The binder covered a patch of a flavodoxin family protein from Trichomonas vaginalis, where an arginine-bearing loop ran into a helix beside lysine-rich loops and exposed nonpolar side chains.

Target sequence: MLERSMIAYATQRGTAAAAAQRFSEILHMPVSSVTDIHPADLKQYNKIVLVVSNYGHGEAPPQCEAFFEEFFAIKDPDYFNGVQFAVFGCGSSKKAPYYLTFTKNVEQKMIELGATKIAEMGFVDSKNPDKSAIETWPVQLKFDEL

Starting binder sequence: QYDDDDYDSLKFALALLLDQMSAKGNPAARALYYYYYNQLNKAKKKKDKKDKDDDEDDAAAKAAKKQ

Here is the predicted structure of the unmutated complex.
């Protein structure tokens, strides 16, 4: 439906959940774990923020595998037409070069499915944590200009 | 190969949630805080056990190698 928004987070250790919760307060958008929804549920929103943790060698958090198996299996290039999105990644630079790989894959998949990226990827590094990244990144989102 | 990435992530998440709890009675942040606080305690128990075992093994291997 028009003017519906969602923040969806994928977390193993809570950083993405905590960031998503704060983004919800700043952006006035509802928030849900990807473990509580299916990719098809995202089609009902025109404004999506994805907050995802990177795991292992650029993999989804293990408890979120079901969502991402379905998500990456979608092939319709028009699946998210009319959806505007931005992605925020959580990872550790201790796992370079892999620490943002999954987040980049999610961003690229949204583009392949027809969604419009409206901001550069945000990130926070748990090795060098910076709360200001979480406070400042959502201010850059320009959903309202639609 | 093991490191403290999970530990660093849990600690940062708790710090963020604590800030959110402190603002105005925020039941969502409170629920998340307790959930990840319990995970931190489980991770500390596993880490402390692993480090203790690894240190003992390293000391024994080092002594054997010296002989």
């Amino acid at each position: 439906m028009l003017e519906r928004s969602m923040i969806a987070y994928a977390t193993q250790r809570g950083t993405a959940a905590a960031a998503a919760q704060r983004f919800s307060e700043i952006l006035h958008m509802p928030v849900s774990s990807v473990t509580d929804i299916h990719p098809a549920d995202l089609k009902q929103y025109n404004k999506i923020v994805l907050v995802v943790s990177n795991y292992g060698h650029g993999e989804a958090p293990p408890q979120c595998e079901a969502f991402f198996e379905e998500f990456f299996a979608i092939k319709d290039p028009d699946y998210f037409n009319g959806v505007q999105f931005a992605v925020f990644g959580c990872g550790s630079s201790k796992k370079a070069p892999y620490y943002l790989t999954f987040t980049k894959n999610v961003e690229q998949k949204m583009i392949e499915l027809g969604a419009t990226k409206i901001a550069e990827m945000g990130f926070v590094d748990s090795k060098n944590p910076d709360k200001s990244a979480i406070e400042t990144w959502p201010v850059q989102l320009k959903f309202d200009e639609l | 190969q093991y490191d403290d990435d999970d530990y660093d992530s849990l600690k940062f998440a708790l710090a963020l949630l604590l800030d959110q709890m402190s603002a105005k009675g925020n039941p969502a942040a409170r629920a998340l805080y307790y959930y990840y606080y319990n995970q931190l305690n489980k991770a500390k128990k596993k880490k402390d056990k692993k480090d203790k075992d690894d240190d003992e093994d390293d000391a024994a291997a080092k002594a054997a190698k010296k002989q």

Nothing was tested at the bench; all structures and effects on binding came from computation. The binder's first helix made most of the contacts, with its second alongside. Residues below are the binder's unless marked as the target's.

The first variant combined D6N, F12G and L17W. D6 had formed a salt bridge with target R13, F12 had rested against target T15, V124, P129, K131 and I134, and L17 against target A18. Predicted binding was much weaker, and no reliable pose emerged. Losing a charge and a broad aromatic contact could each have contributed.

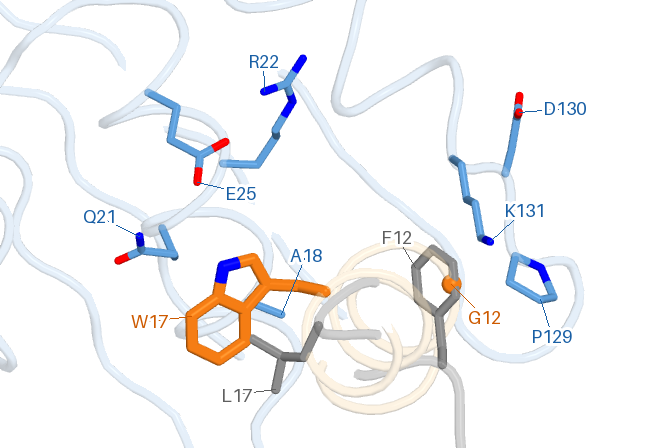
F12G and L17W overlaid on the earlier pose near target A18, P129 and K131, with old side chains gray, new ones orange and target residues blue. These views use one predicted model apiece and draw its polar contacts as dashes; the text follows the consensus of the predictions, so the two can differ.

L16Y and Y36V changed a leucine touching target A18, K131 and I134 and a tyrosine lying over target R13 and G14. The pair was predicted to weaken binding greatly, leaving the placement uncertain. Tyrosine may have crowded the leucine's site, while valine offered less reach than a ring.

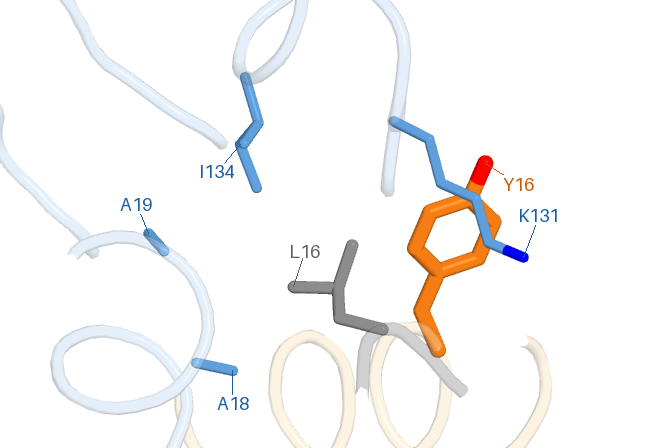
L16Y overlaid on the earlier pose, with target A18, K131 and I134.

Next came D8K, A28L and L32V. D8 had paired with target K94, A28 had grazed target Q21, and L32 had contacted target A17 and Q21. This was a far poorer predicted binder, with no dependable pose. Lysine facing lysine plausibly turned attraction into repulsion.

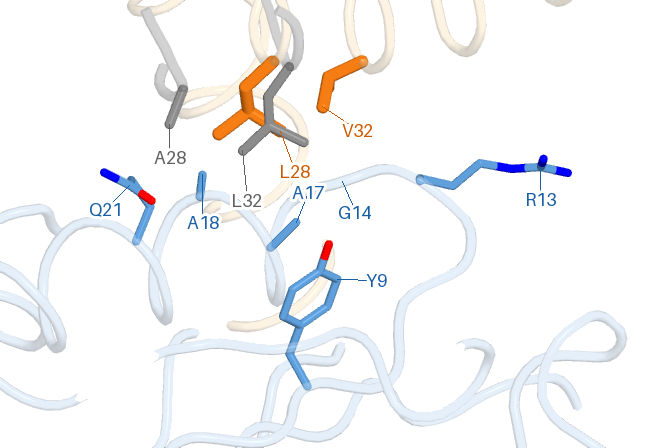
A28L and L32V overlaid on the earlier pose, with target A17 and Q21.

A15R, D19S and N26S altered an alanine skimming target K131, an aspartate salt-bridged to it, and an asparagine hydrogen-bonded to target E25. Predicted binding became much weaker, and the complex was unresolved. Adding positive charge while removing negative charge probably suited that lysine poorly.

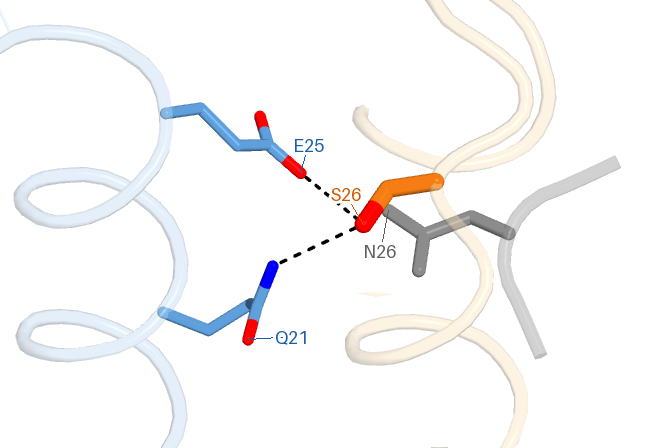
N26S with target Q21 and E25.

L10S and A13V replaced residues lying against target R13 and G14, respectively. Predicted binding was weaker, without a trustworthy pose. A branched valine may have fitted badly where alanine approached the target's backbone.

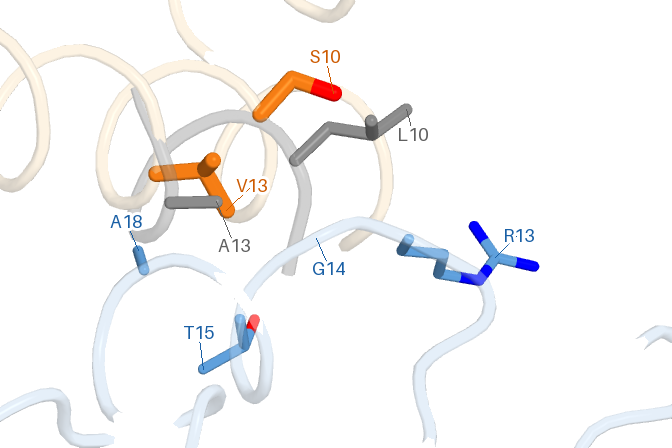
A13V and L10S with target R13 and G14.

D6W, L16V and L17K changed the salt-bridge partner of target R13 and both leucines touching target A18. Together they were predicted to weaken binding sharply, and the binder could not be placed reliably. The mutations removed an ion pair and probably thinned the nonpolar contact.

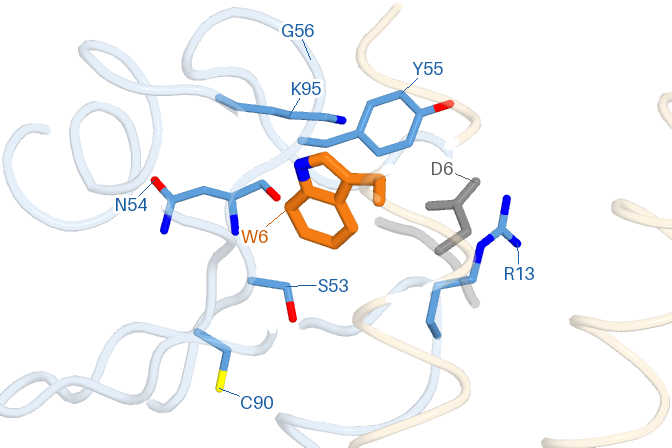
D6W overlaid on the earlier pose, with target R13 and Y55.

L10T and L16I acted on the leucine against target R13 and the one among target A18, K131 and I134. Predicted binding was much stronger, and this became the working design. T10 hydrogen-bonded to the backbone of target R13, while I16 kept the leucine's partners. Q1 also reached target R13, F12 gained target S126, and S9 traded its hydrogen bond with target S126 for one with target T15. Better anchoring of the arginine loop may have helped, though neither mutation was tested alone.

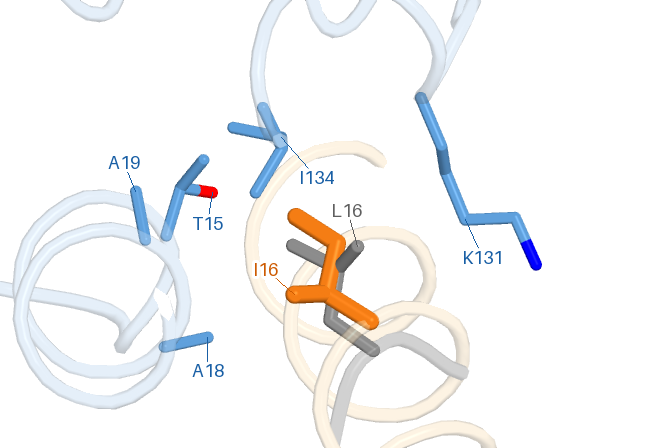
L16I with target A18, K131 and I134.

On this background came Y2F, F12M and D19H. Y2 had leaned on target R13, F12 had spanned the patch around target V124 and P129, and D19 had paired with target K131. The result was a much poorer predicted binder of uncertain orientation. Methionine lacked the flat ring and histidine the negative charge, and either loss could have mattered.

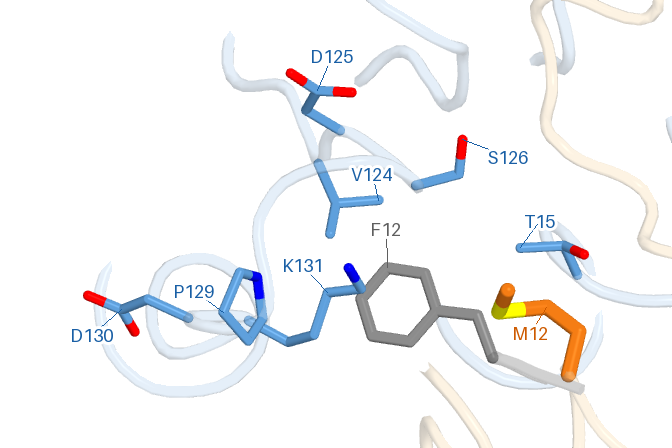
F12M with target V124, P129 and K131.

D6Q, T10I and Y36D changed three contacts with target R13: a salt bridge, a backbone hydrogen bond and ring packing. D6 had also hydrogen-bonded to target Y55. Predicted binding was far weaker, with no credible pose. The aspartate at 36 apparently could not compensate for disturbing the arginine's other partners.

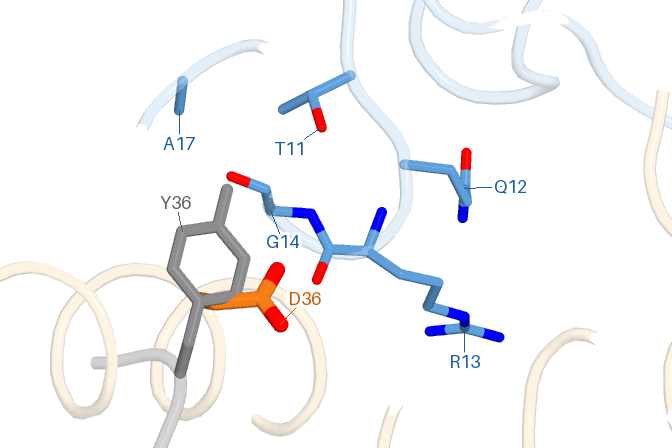
Y36D overlaid on the earlier pose, with target R13, G14 and A17.

F12H and A28S replaced the ring beside target V124 and P129 and the alanine at the edge of target Q21. They were predicted to weaken binding markedly, and the pose was unsettled. Histidine, though aromatic, was perhaps too small and polar for the patch.

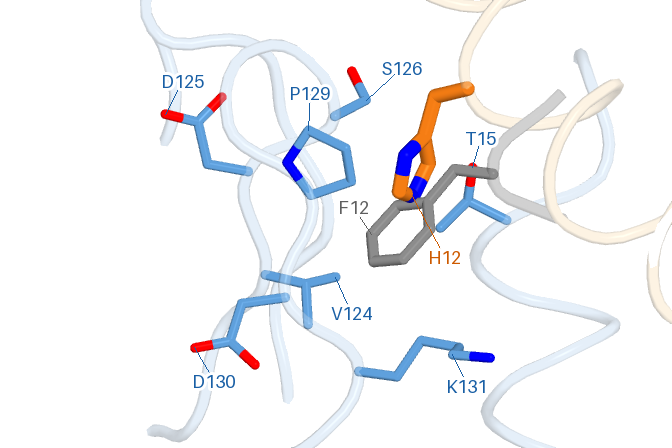
F12H overlaid on the earlier pose, with target V124, P129 and K131.

F12I and A15R changed that same ring and the alanine just reaching target K131. This variant was a poorer predicted binder. I12 touched only target S126 and P129, R15 brought like charge near target K131, and D5 and D8 lost packing contacts. Reduced coverage and repulsion were both plausible causes.

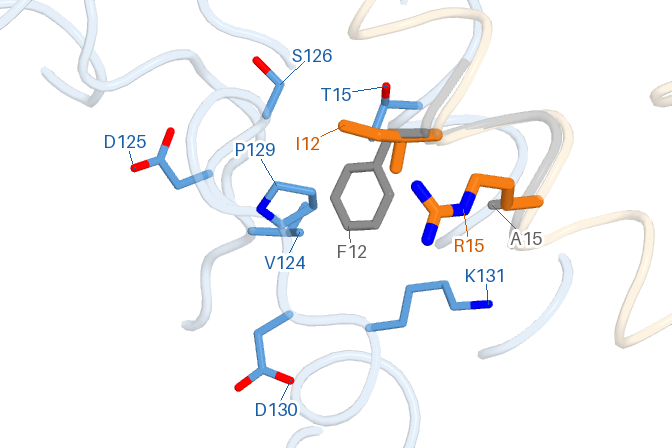
F12I and A15R with target S126, P129 and K131.

D8L and A13D altered residues lying against target S126 and G14, respectively. Predicted binding was much weaker, and no convincing complex formed in the model. A carboxylate pressed toward the target's glycine may have been costly to strip of water.

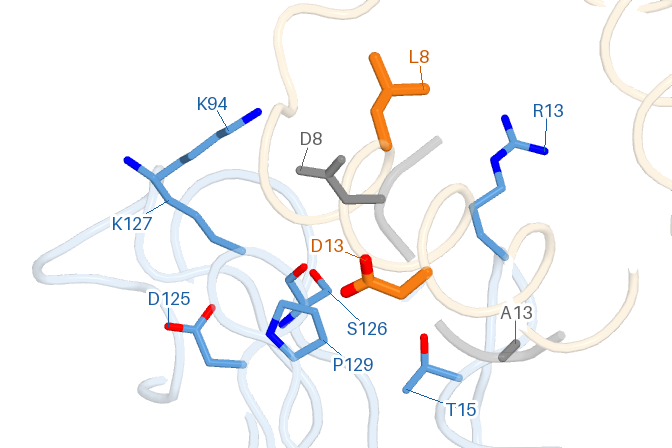
A13D and D8L overlaid on the earlier pose, with target R13, T15 and S126.

Q20D came with A29M. Q20 had hydrogen-bonded to the target's backbone at A18 and R22, while A29 had brushed target Q21. The pair was predicted to weaken binding. M29 settled against target Q21, and D20 formed a salt bridge with target R22 but sat near the like-charged target E25. The new ion pair seemingly did not repay the lost hydrogen bonds.

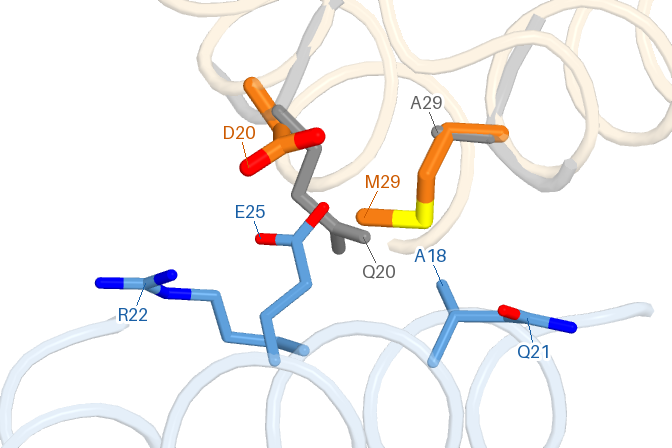
Q20D and A29M with target Q21, R22 and E25.

D6Q and A15R were then combined, changing the partner of target R13 and Y55 and the small neighbor of target K131. Predicted binding was far weaker, with the pose in doubt. Both made the binder more positive opposite basic residues, a likely penalty.

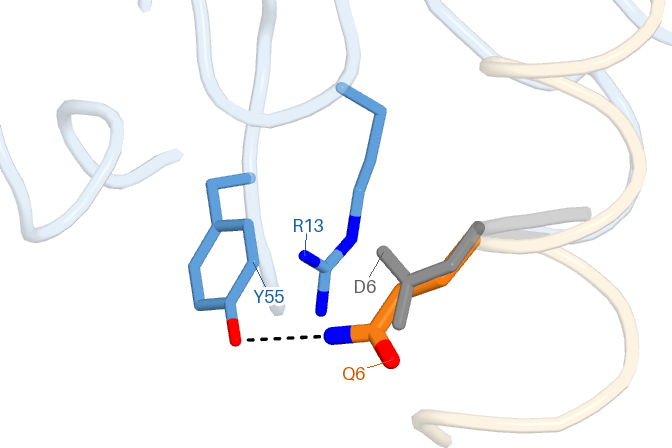
D6Q with target R13 and Y55.

D19L, L32F and Y36S replaced the salt-bridge partner of target K131, a leucine against target A17 and Q21, and the tyrosine over target R13, G14 and A17. This made a much poorer predicted binder, lacking a reliable pose. The larger phenylalanine apparently did not offset the missing charge and tyrosine ring.

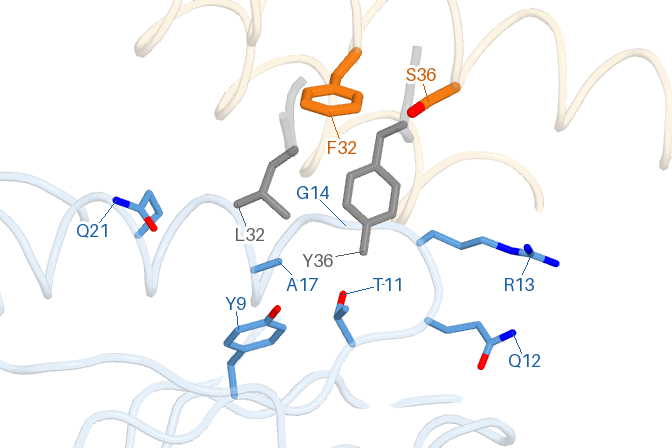
Y36S and L32F overlaid on the earlier pose, with target R13, A17 and Q21.

F12K and N26R changed the ring packed against target P129 and K131 and the hydrogen-bond partner of target E25. They were predicted to weaken binding severely, and no placement was dependable. Arginine might have suited the glutamate, but lysine probably mismatched a partly nonpolar site already bordered by positive charge.

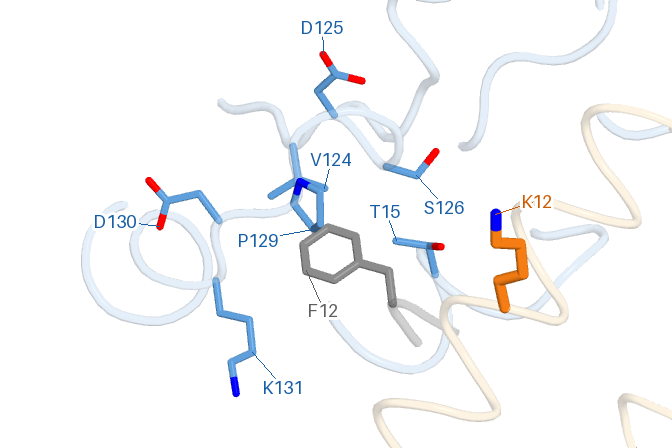
F12K overlaid on the earlier pose, with target V124, P129 and K131.

A15S, K24T and D53Y altered the alanine grazing target K131 and two residues with no persistent target contact. Predicted binding was stronger, and all three were carried into the working design. S15 hydrogen-bonded to target K131 and T24 to target E25, against which Q20 and N26 now also packed. Y53 made no lasting contact. Small hydroxyl groups probably suited these charged edges, though their separate contributions were unknown.

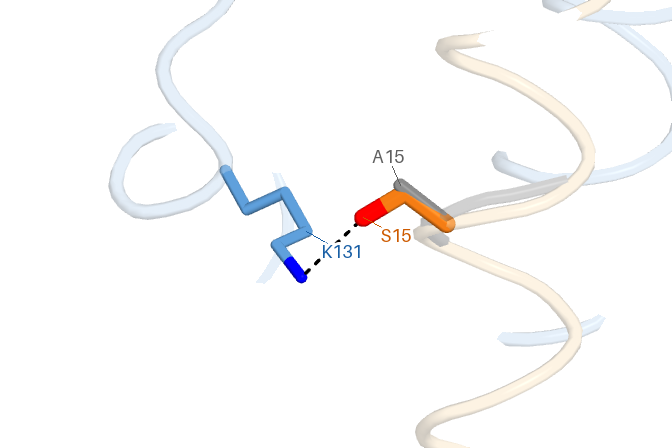
A15S with target K131.

S9E and A43M followed. S9 had hydrogen-bonded to target T15 through both side chain and backbone, whereas A43 had no stable contact. Predicted binding was weaker. E9 kept the backbone bond and touched target R13, but lost the side-chain bond, and M43 engaged nothing consistently. Contacts of Y2, D5 and D8 with target R13, S92 and K94 disappeared, suggesting that the longer glutamate displaced this end of the helix.

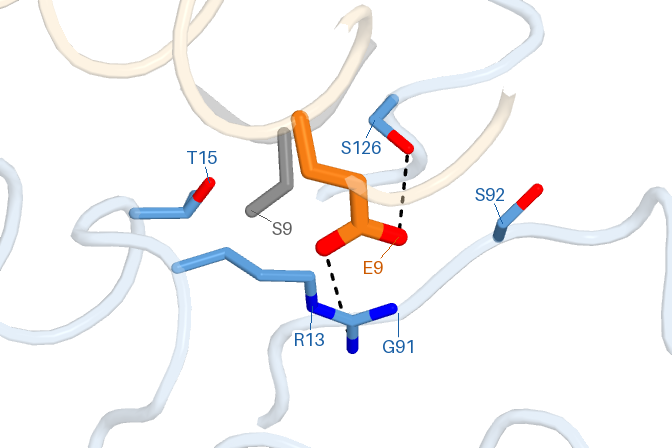
S9E with target R13, T15 and S92.

Y2Q, D19E and Q20H changed the ring on target R13, the salt bridge to target K131, and the glutamine bonded to the backbone of target A18 and R22. The variant was a far poorer predicted binder. E19 preserved the salt bridge, but Q2 lost contact and H20 merely rested on target R22. S9 gained contact with target R13, while D5 lost its bond to target S92 and D8 its hold on target K94 and S126. These scattered losses probably added up.

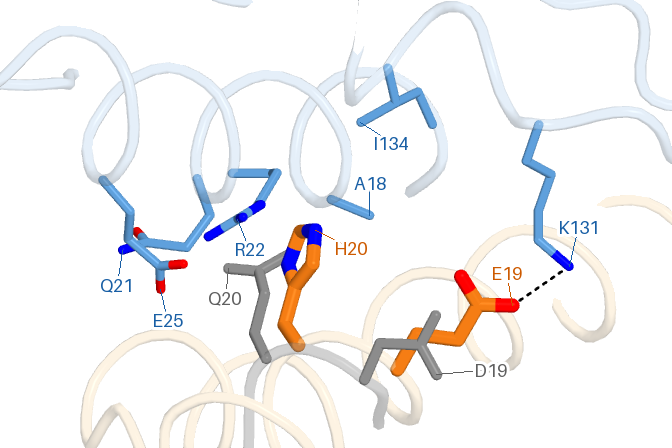
Q20H and D19E with target A18, R22 and K131.

The best design overall carried L10T, A15S, L16I, K24T and D53Y. Its predicted binding was much stronger than that of the start, and its interface was modelled with confidence.

Final sequence: QYDDDDYDSTKFALSILLDQMSATGNPAARALYYYYYNQLNKAKKKKDKKDKYDDEDDAAAKAAKKQ

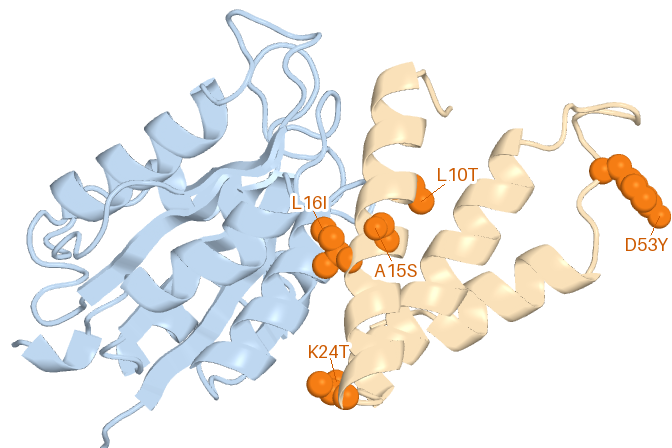
The final complex, with the target pale blue, the binder pale orange and the changed side chains as orange spheres.

Because mutations always came in groups, the preferences at single positions remained inferences. The predictions favored a nonpolar core, with phenylalanine at 12 over target V124 and P129, isoleucine at 16 beside target I134, leucine at 17 against target A18, and a small alanine at 13 facing target G14. Around it they favored aspartates at 5, 6, 8 and 19, meeting target K95, R13, K94 and K131, and tyrosines at 2 and 36 against target R13. Small hydroxyl residues suited positions 9, 10, 15 and 24, and glutamine at 20 reached the target's backbone. They argued against positive charge opposite the target's lysines, larger residues at 9 or 13, and giving up the ring at 12 or the amide at 20.